Nanobody substitutions against 6-pyruvoyl tetrahydrobiopterin synthase

Target, 6-pyruvoyl tetrahydrobiopterin synthase: MAGSSAQSSTAERIGYINRIESFSACHRLHSIHLSDEENKEVYGKCNNPNGHGHNYKVEVTVRGKIDAKTGMVMNLTDLKKCIEEVIMIPLDHKNLDKDVPYFTTVVSTTENVAVYIWDNMVKVLPPGLLHEIKIHETDKNVVVYRGE

Starting nanobody (numbered sequentially, not by an antibody scheme): QVQLVESGGGSVQAGGSLRLSCAASGNIDDTIVFGWFRQAPGKEREGVAALLRRSRPTYYADSVKGRFTVSLDNAKNTVYLQMNSLKPEDTALYYCAAQTELDLERRFKPSGYDYWGQGTQVTVSA

Predicted complex (target, then binder):
């Protein structure tokens, strides 16, 4: 008798899985939609033509039902492989503006890096699982994007 | 440099099956996406399937979903296209292609791919 109620509750349980990776990249904040003067004014030191770099920390959160048979929201090894192929390999040790085609026309702000990562991750993960991309540009500067 | 060589093309009646192979060689560690394209006479080259080499998600054009399956044998560095329930409109020259920089928006567009095979002919008779 008690087991049927608990089984119903367990069958609808939702879990959140977060996996964290770090990558290093350099870039310049420079918008093709602004004049040179506007770029210097808006981005300040980040507009230096020689660029600058960050040690980014990216957090990928998936959300879904905890499978009754496996006990998982998603296989963590599969999530790791997706992150490696879509985030680490394309971005780590790269110049975002020169090595990543997306950023030739989109300024590589941390917000736009989060959008880039979301757009690629949502295409490789099971439908509906991707919940949030969080990027730490520095210890203090953090961006969160949820696909909205 | 990546080199791609297709094989397995041929003639088959409608409803039949064929498996295409694409042997990849050279600097294949740089490859992120493999794609299959086709070009019918008088038409532009179009993407039909794509696969990420490492994480293995697959993508299919609407016209082939449920009939075609792309896969990869890492040990042989060979990409396959299993084509089932073939139709006369599947008749085309089929190409294997590779992206060395990730561009999933162009996974079905020739402009998204850096390396190409020579093509293998598939002919499906009524």
């Amino acid at each position: 008798m008690a087991g049927s109620s608990a089984q119903s509750s367990t069958a609808e349980r939702i879990g959140y899985i977060n996996r964290i990776e770090s990558f290093s990249a350099c870039h310049r904040l420079h918008s093709i939609h602004l004049s040179d003067e506007e770029n210097k004014e808006v981005y300040g030191k980040c507009n230096n033509p020689n660029g600058h770099g960050h040690n980014y920390k990216v957090e990928v959160t998936v959300r879904g039902k905890i499978d009754a048979k496996t006990g998982m929201v998603m296989n963590l090894t599969d999530l790791k492989k997706c992150i490696e192929e879509v985030i680490m390999i394309p971005l780590d040790h790269k110049n975002l503006d020169k090595d990543v085609p997306y950023f030739t026309t989109v300024v590589s702000t941390t917000e736009n890096v989060a959008v880039y990562i979301w757009d690629n991750m949502v295409k490789v993960l099971p439908p509906g699982l991707l919940h949030e991309i969080k990027i730490h540009e520095t210890d203090k500067n953090v961006v969160v994007y949820r696909g909205e | 440099q990546v080199q791609l060589v297709e094989s397995g093309g041929g003639s088959v009646q409608a409803g039949g099956s064929l498996r295409l192979s694409c042997a990849a060689s050279g600097n294949i560690d740089d490859t992120i996406v493999f794609g299959w394209f086709r070009q019918a006479p008088g038409k532009e080259r179009e993407g039909v399937a794509a696969l990420l080499r490492r994480s293995r998600p697959t993508y299919y054009a609407d016209s082939v979903k449920g009939r075609f399956t792309v896969s990869l044998d890492n040990a042989k560095n060979t990409v396959y296209l299993q084509m089932n329930s073939l139709k006369p409109e599947d008749t085309a020259l089929y190409y294997c292609a590779a992206q060395t920089e990730l561009d999933l928006e162009r996974r079905f567009k020739p402009s998204g791919y850096d390396y190409w095979g020579q093509g293998t002919q598939v002919t499906v008779s009524a």

All structures and binding effects described here were computed, not measured, and are best read as plausible estimates.

Mutant 1. After Arg54 to Gly, Ser55 to Ala and Pro57 to Leu in the binder's CDR2, predicted affinity was lower than for the starting design. Arg54 had lain against target Glu85 and Ile89, and Pro57 against target Val124. Ser55 had touched target Lys81 and Cys82 and hydrogen-bonded to Glu85, partly through a hydroxyl that alanine lacks. The mutant could not be placed reliably, and the loss could not be assigned to one substitution.

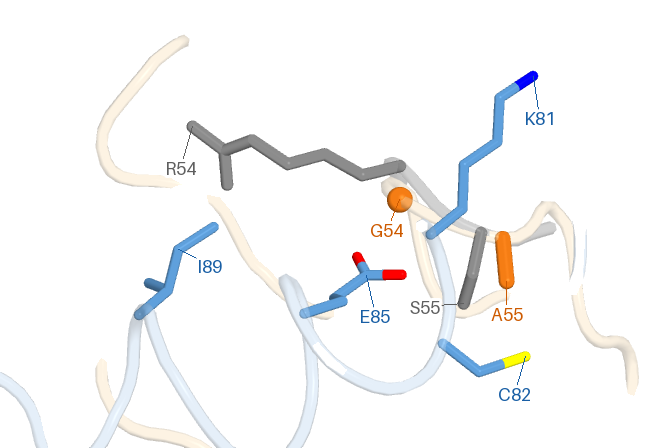
Binder Ser55 to Ala and Arg54 to Gly on the earlier pose, with old side chains gray, new ones orange, and target Lys81, Cys82, Glu85 and Ile89 blue. Only one of the repeated predictions is pictured each time, with dashes for its possible hydrogen bonds; the text follows the consensus of the predictions, so the two can differ.

Mutant 2. Modeling suggested that Leu52 to Val and Pro57 to Arg in CDR2, with Glu101 to Asp in CDR3, greatly loosened binding relative to the starting design. Leu52 had rested on target Glu85, while Glu101 only grazed target Asp99 and Pro101. No dependable complex emerged. Shortening residue 52 or putting a charge beside the target's nonpolar Val124 could each have been responsible.

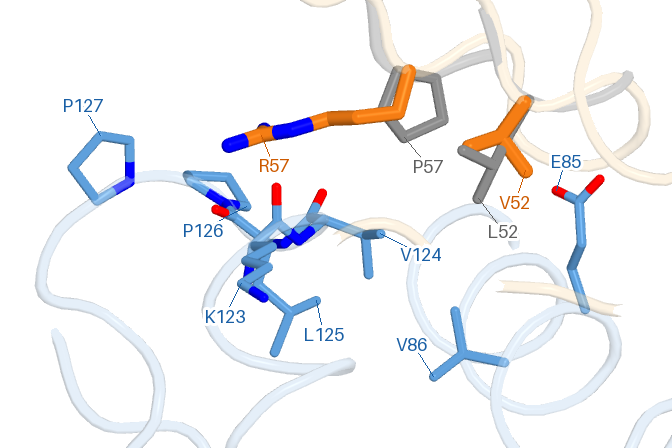
Pro57 to Arg and Leu52 to Val on the earlier pose, with target Glu85, Val86, Lys123 and Val124.

Mutant 3. The mutant with Pro57 to Leu alone was predicted to engage the target less strongly than the starting design. Leucine could in principle have kept proline's nonpolar contact with target Val124, but its binding position was uncertain. Hydrophobicity alone was apparently not enough here.

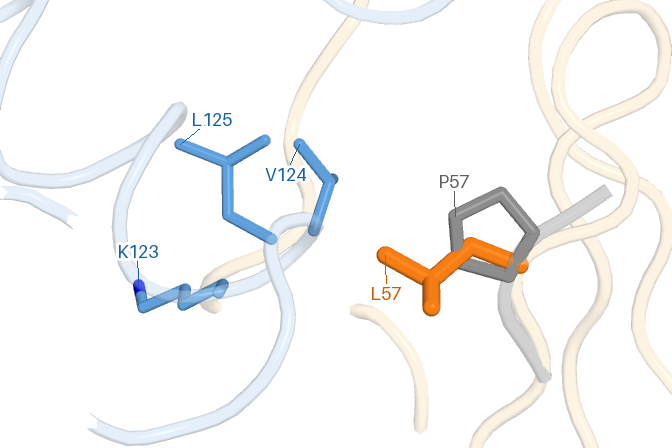
Pro57 to Leu on the earlier pose, with target Lys123, Val124 and Leu125.

Mutant 4. Computed affinity following Phe108 to Leu in CDR3 turned out much higher than for the starting design. Neither side chain made lasting contact with the target, but binder Leu104 gained a contact with target Asn120. The smaller residue may have let CDR3 settle differently, although the contacts hardly explained so large a gain. Leu108 was carried forward.

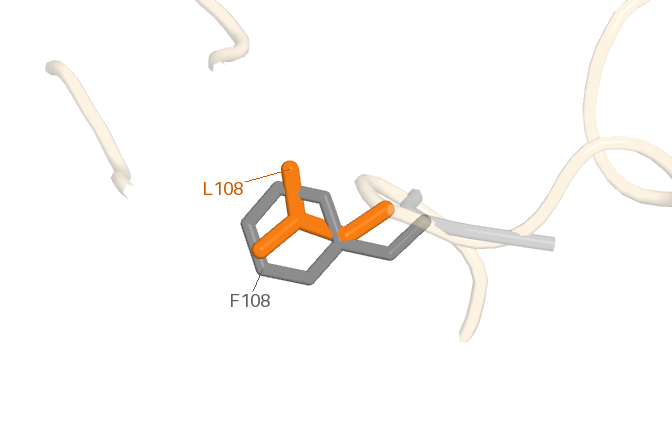
Phe108 to Leu, with no target residue near enough to be drawn.

Mutant 5. Predictions placed Leu102 to Phe in CDR3 far below the best design so far, mutant 4. Leu102 had nestled against target Val86 and Pro90, a nonpolar patch well suited to an aliphatic side chain. With phenylalanine the model found no convincing arrangement, perhaps because the rigid ring was too bulky.

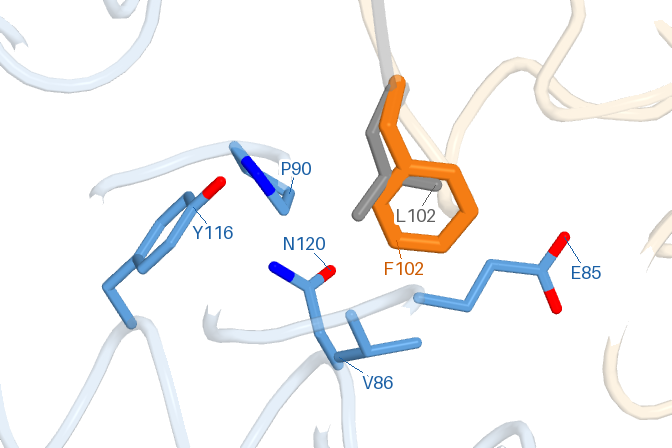
Leu102 to Phe on the earlier pose, with target Val86, Pro90, Tyr116 and Asn120.

Mutant 6. After Pro57 to Leu, this time alongside Leu108, predicted affinity was much lower than for the best design so far. Proline had still been touching target Val124, and leucine again left the complex poorly defined. The repeat suggested that leucine's shape suited this site badly in either background.

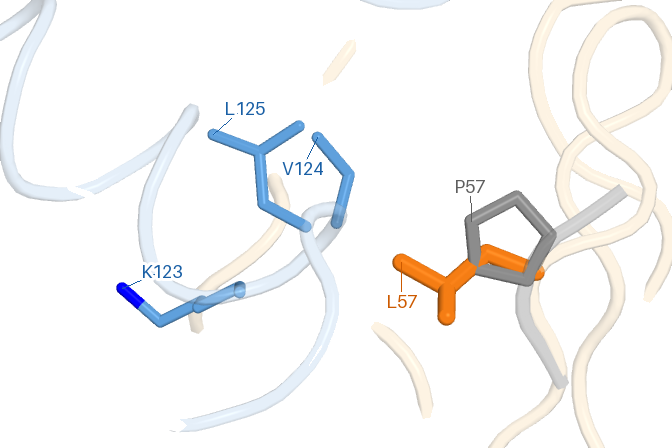
Pro57 to Leu on the earlier pose, beside target Lys123, Val124 and Leu125.

Mutant 7. Modeling suggested that Leu52 to His sharply loosened binding compared with the best design so far. In that design Leu52 touched both Glu85 and Val124 of the target. A flat, polar imidazole was probably a poor replacement for leucine between them, and no reliable placement was found.

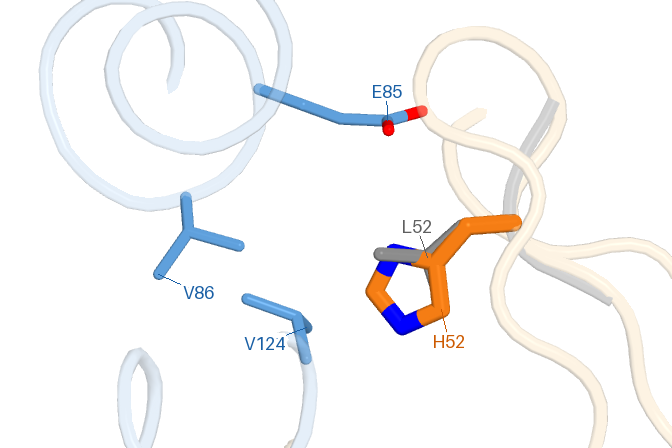
Leu52 to His on the earlier pose, with target Glu85, Val86 and Val124.

Mutant 8. The Ser55 to Glu mutant was expected to engage the target far less strongly than the best design so far. Serine had sat against target Lys81 and Cys82 while hydrogen-bonding to Glu85 through both backbone and side chain. The mutant's position was unresolved, but glutamate would have added bulk and brought a negative charge close to that carboxylate.

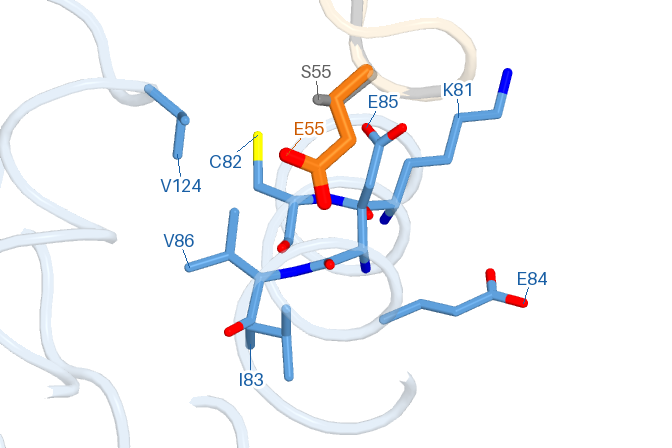
Ser55 to Glu on the earlier pose, with target Lys81, Cys82, Glu84 and Glu85.

Mutant 9. Predicted affinity following Ser55 to Lys turned out much lower than for the best design so far. Lysine might have paired with target Glu85, yet it gave no trustworthy complex. Since both charges fared badly, the site probably depended on serine's small size and short-reach hydrogen bond.

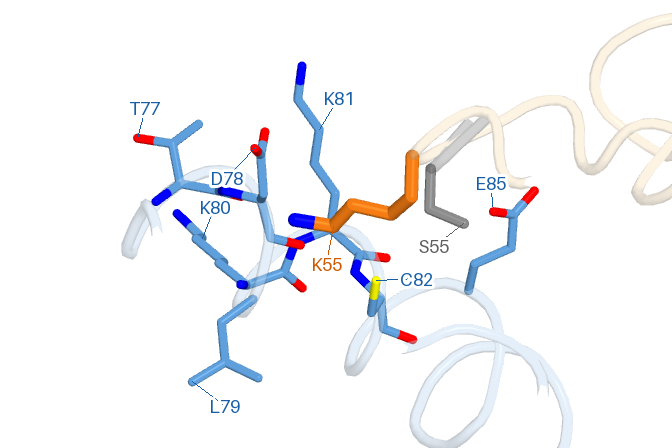
Ser55 to Lys on the earlier pose, with target Asp78, Lys81, Cys82 and Glu85.

Mutant 10. Predictions put Tyr59 to Asn in CDR2 about level with the best design so far. Tyrosine had leaned on target Lys123 and hydrogen-bonded to its backbone, whereas the shorter asparagine kept no regular contact. Those interactions therefore seemed dispensable. The substitution was not carried forward.

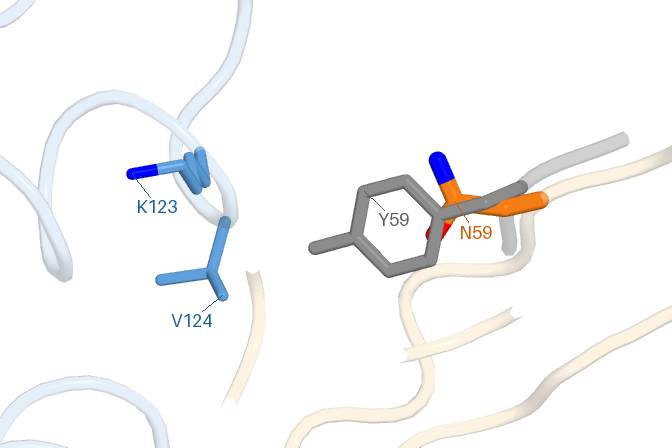
Tyr59 to Asn, with target Lys123 and Val124.

Mutant 11. After Ser55 to Tyr, Pro57 to Leu and Tyr59 to Ile, computed affinity was far lower than for the best design so far. The old residues had reached target Lys81, Cys82, Glu85, Lys123 and Val124, and the new set could not be positioned with confidence. Leu57 had already been unfavorable alone, and a ring at position 55 may have added crowding, but the effects were not separated.

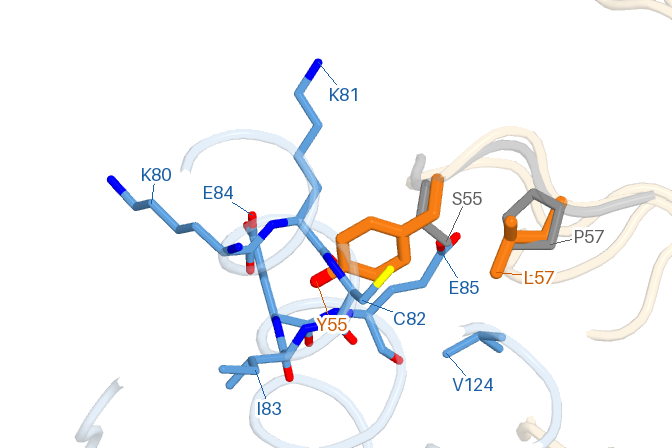
Ser55 to Tyr and Pro57 to Leu on the earlier pose, with target Lys81, Cys82, Glu85 and Val124.

Mutant 12. The modeled complex suggested that Pro57 to Val tightened binding relative to the best design so far. Valine kept the contact with target Val124, and no new contact accounted for the gain. Unlike leucine, valine branches at the beta carbon, which may have held its nonpolar bulk near the backbone in a better fit. Val57 was carried forward with Leu108.

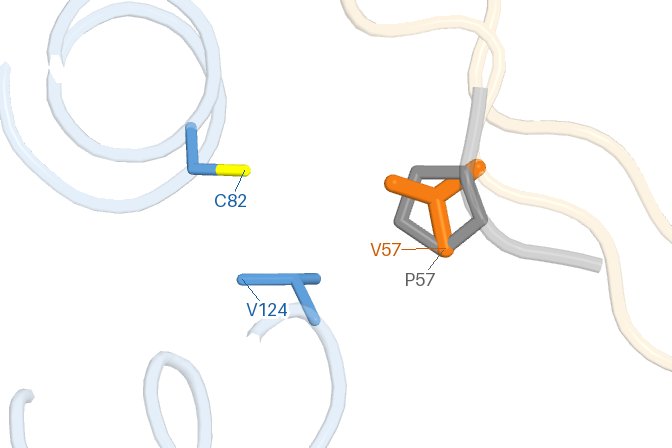
Pro57 to Val, with target Cys82 and Val124.

Mutant 13. The Leu52 to Ile mutant was predicted to engage the target much less strongly than the best design so far, now mutant 12. Leucine's contacts with target Glu85 and Val124 gave way to an uncertain complex. Because the two residues are isomers, the result pointed to a need for leucine's particular shape, consistent with the earlier histidine and valine mutants.

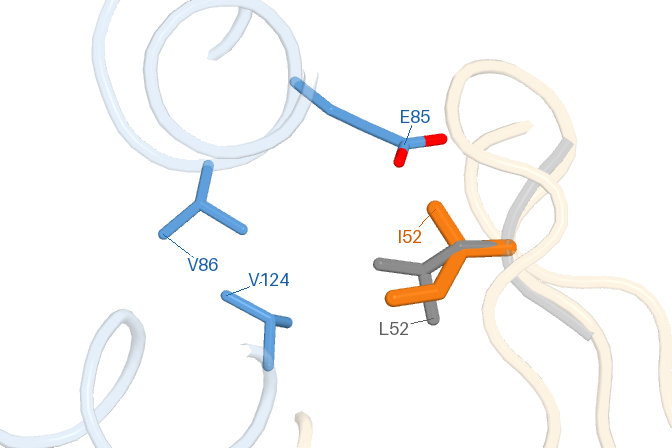
Leu52 to Ile on the earlier pose, with target Glu85, Val86 and Val124.

Mutant 14. Predicted affinity following Arg54 to Ile, Tyr59 to Asp and Glu101 to Leu turned out higher than for the best design so far. Ile54 kept the backbone hydrogen bond and packing with target Glu85, and exchanged Ile89 for Lys81 and Glu84, plausibly resting on the carbon stems of these charged helix residues. Asp59 gave up the hydrogen bond to target Lys123, and Leu101 only brushed target Asp99 and Pro101, where glutamate had packed against the proline. No substitution could be credited alone, and all three were carried forward.

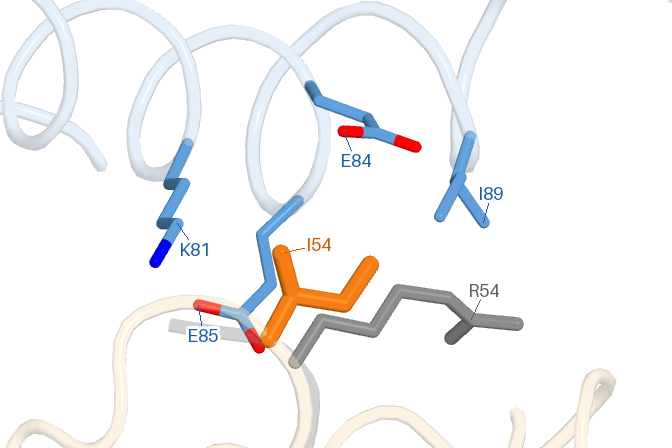
Arg54 to Ile, with target Lys81, Glu84, Glu85 and Ile89.

Mutant 15. Predictions ranked Ile54 to Gly far below the best design so far, now mutant 14. The backbone hydrogen bond to target Glu85 survived, but the packing against Lys81, Glu84 and Glu85 disappeared. The side chain thus appeared to matter in its own right, though glycine may also have made the loop more flexible.

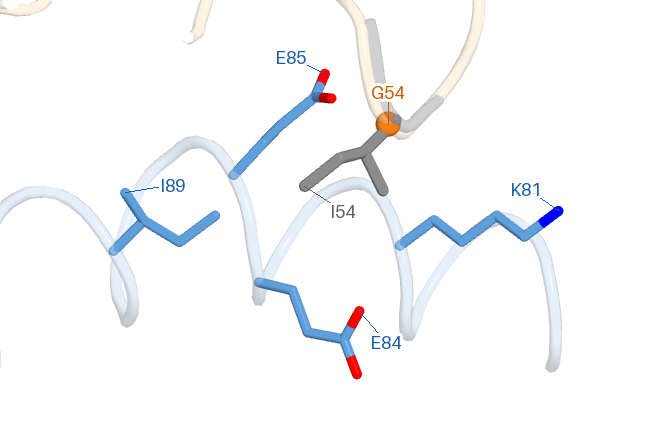
Ile54 to Gly, with target Lys81, Glu84, Glu85 and Ile89.

Mutant 16. After Ile54 to Trp, Ser55 to Lys and Arg107 to Glu, expected affinity was much lower than for the best design so far. Two large side chains replaced those fitted against the target's Lys81 to Glu85 stretch. In CDR3, Arg107 had hydrogen-bonded to the backbone of target Lys123, and glutamate's side chain cannot donate such a bond. No clear binding mode remained. Lys55 had been damaging alone, so the other substitutions could not be judged.

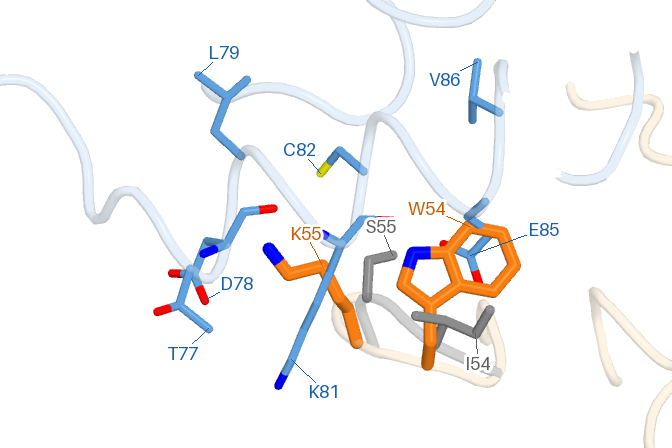
Ile54 to Trp and Ser55 to Lys on the earlier pose, with target Lys81, Cys82, Glu85 and Val86.

Mutant 17. Modeling suggested that Val57 to Ile left binding about the same as in the best design so far. Isoleucine still touched target Val124. Elsewhere, binder Glu105 gained a contact with target Lys123 and binder Leu52 lost its contact with Val124. Tolerance of this second beta-branched residue suggested that leucine's difficulty had been shape rather than size. Val57 was retained.

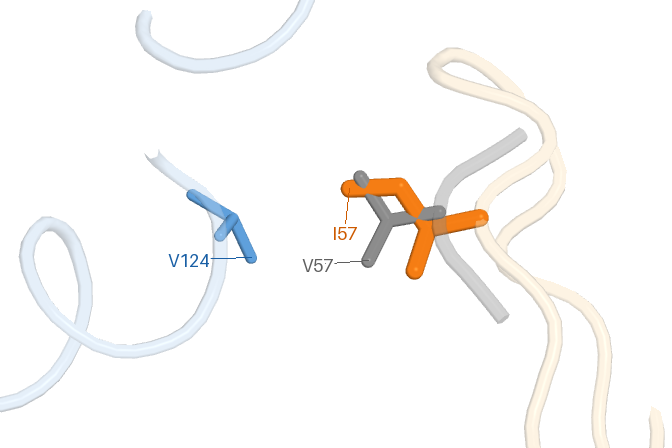
Val57 to Ile, with target Val124.

Mutant 18. The Glu105 to Trp mutant, altered in CDR3, was predicted to engage the target far less strongly than the best design so far. Glu105 had formed a salt bridge with target Lys123 in the starting design but by now made only glancing contact, which did not explain the large loss. Tryptophan left the complex ill defined, possibly by disturbing the loop or removing a helpful charge.

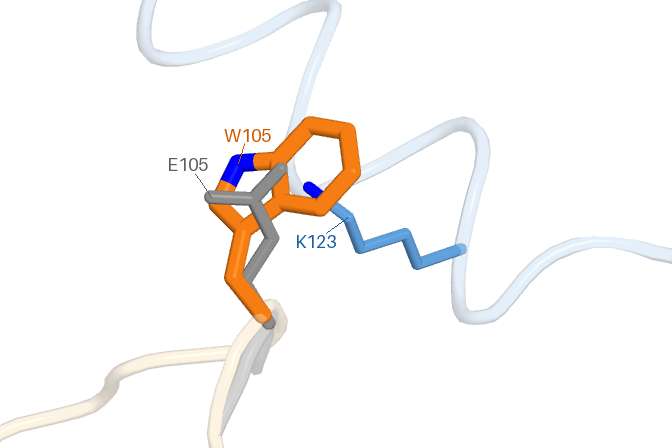
Glu105 to Trp on the earlier pose, with target Lys123.

The best design overall was mutant 14, carrying Arg54 to Ile, Pro57 to Val, Tyr59 to Asp, Glu101 to Leu and Phe108 to Leu. It was predicted to bind far better than the starting design, with moderate confidence in the modeled interface.

Final nanobody: QVQLVESGGGSVQAGGSLRLSCAASGNIDDTIVFGWFRQAPGKEREGVAALLRISRVTDYADSVKGRFTVSLDNAKNTVYLQMNSLKPEDTALYYCAAQTLLDLERRLKPSGYDYWGQGTQVTVSA

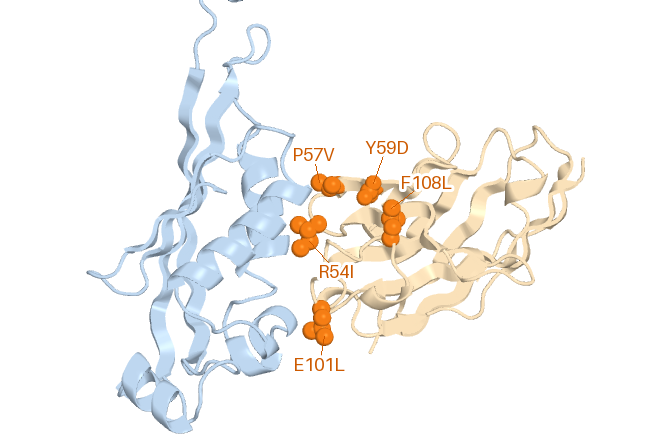
The whole final complex, with the target pale blue, the binder pale orange, and side chains that differ from the start as orange spheres.

The predictions favored a binder that held target Glu85 through backbone hydrogen bonds from CDR2 residues 53 to 55 and a further bond from the small Ser55 side chain. Around that anchor they favored aliphatic residues of particular shapes: Leu52 against target Glu85 and Val124, Ile54 along target Lys81, Glu84 and Glu85, and a beta-branched valine or isoleucine at 57 against Val124. In CDR3, the preferred design set Leu102 on target Val86, Pro90 and Asn120, Leu104 on Asn120 and Lys123, and Arg107 on the Lys123 backbone, although positions 104 and 107 were never varied alone. Leucine was favored over phenylalanine at 108 despite lacking steady target contact, while Tyr59 appeared expendable. The predictions argued against histidine or isoleucine at 52, glycine at 54, long charged side chains at 55, leucine at 57, phenylalanine at 102 and tryptophan at 105.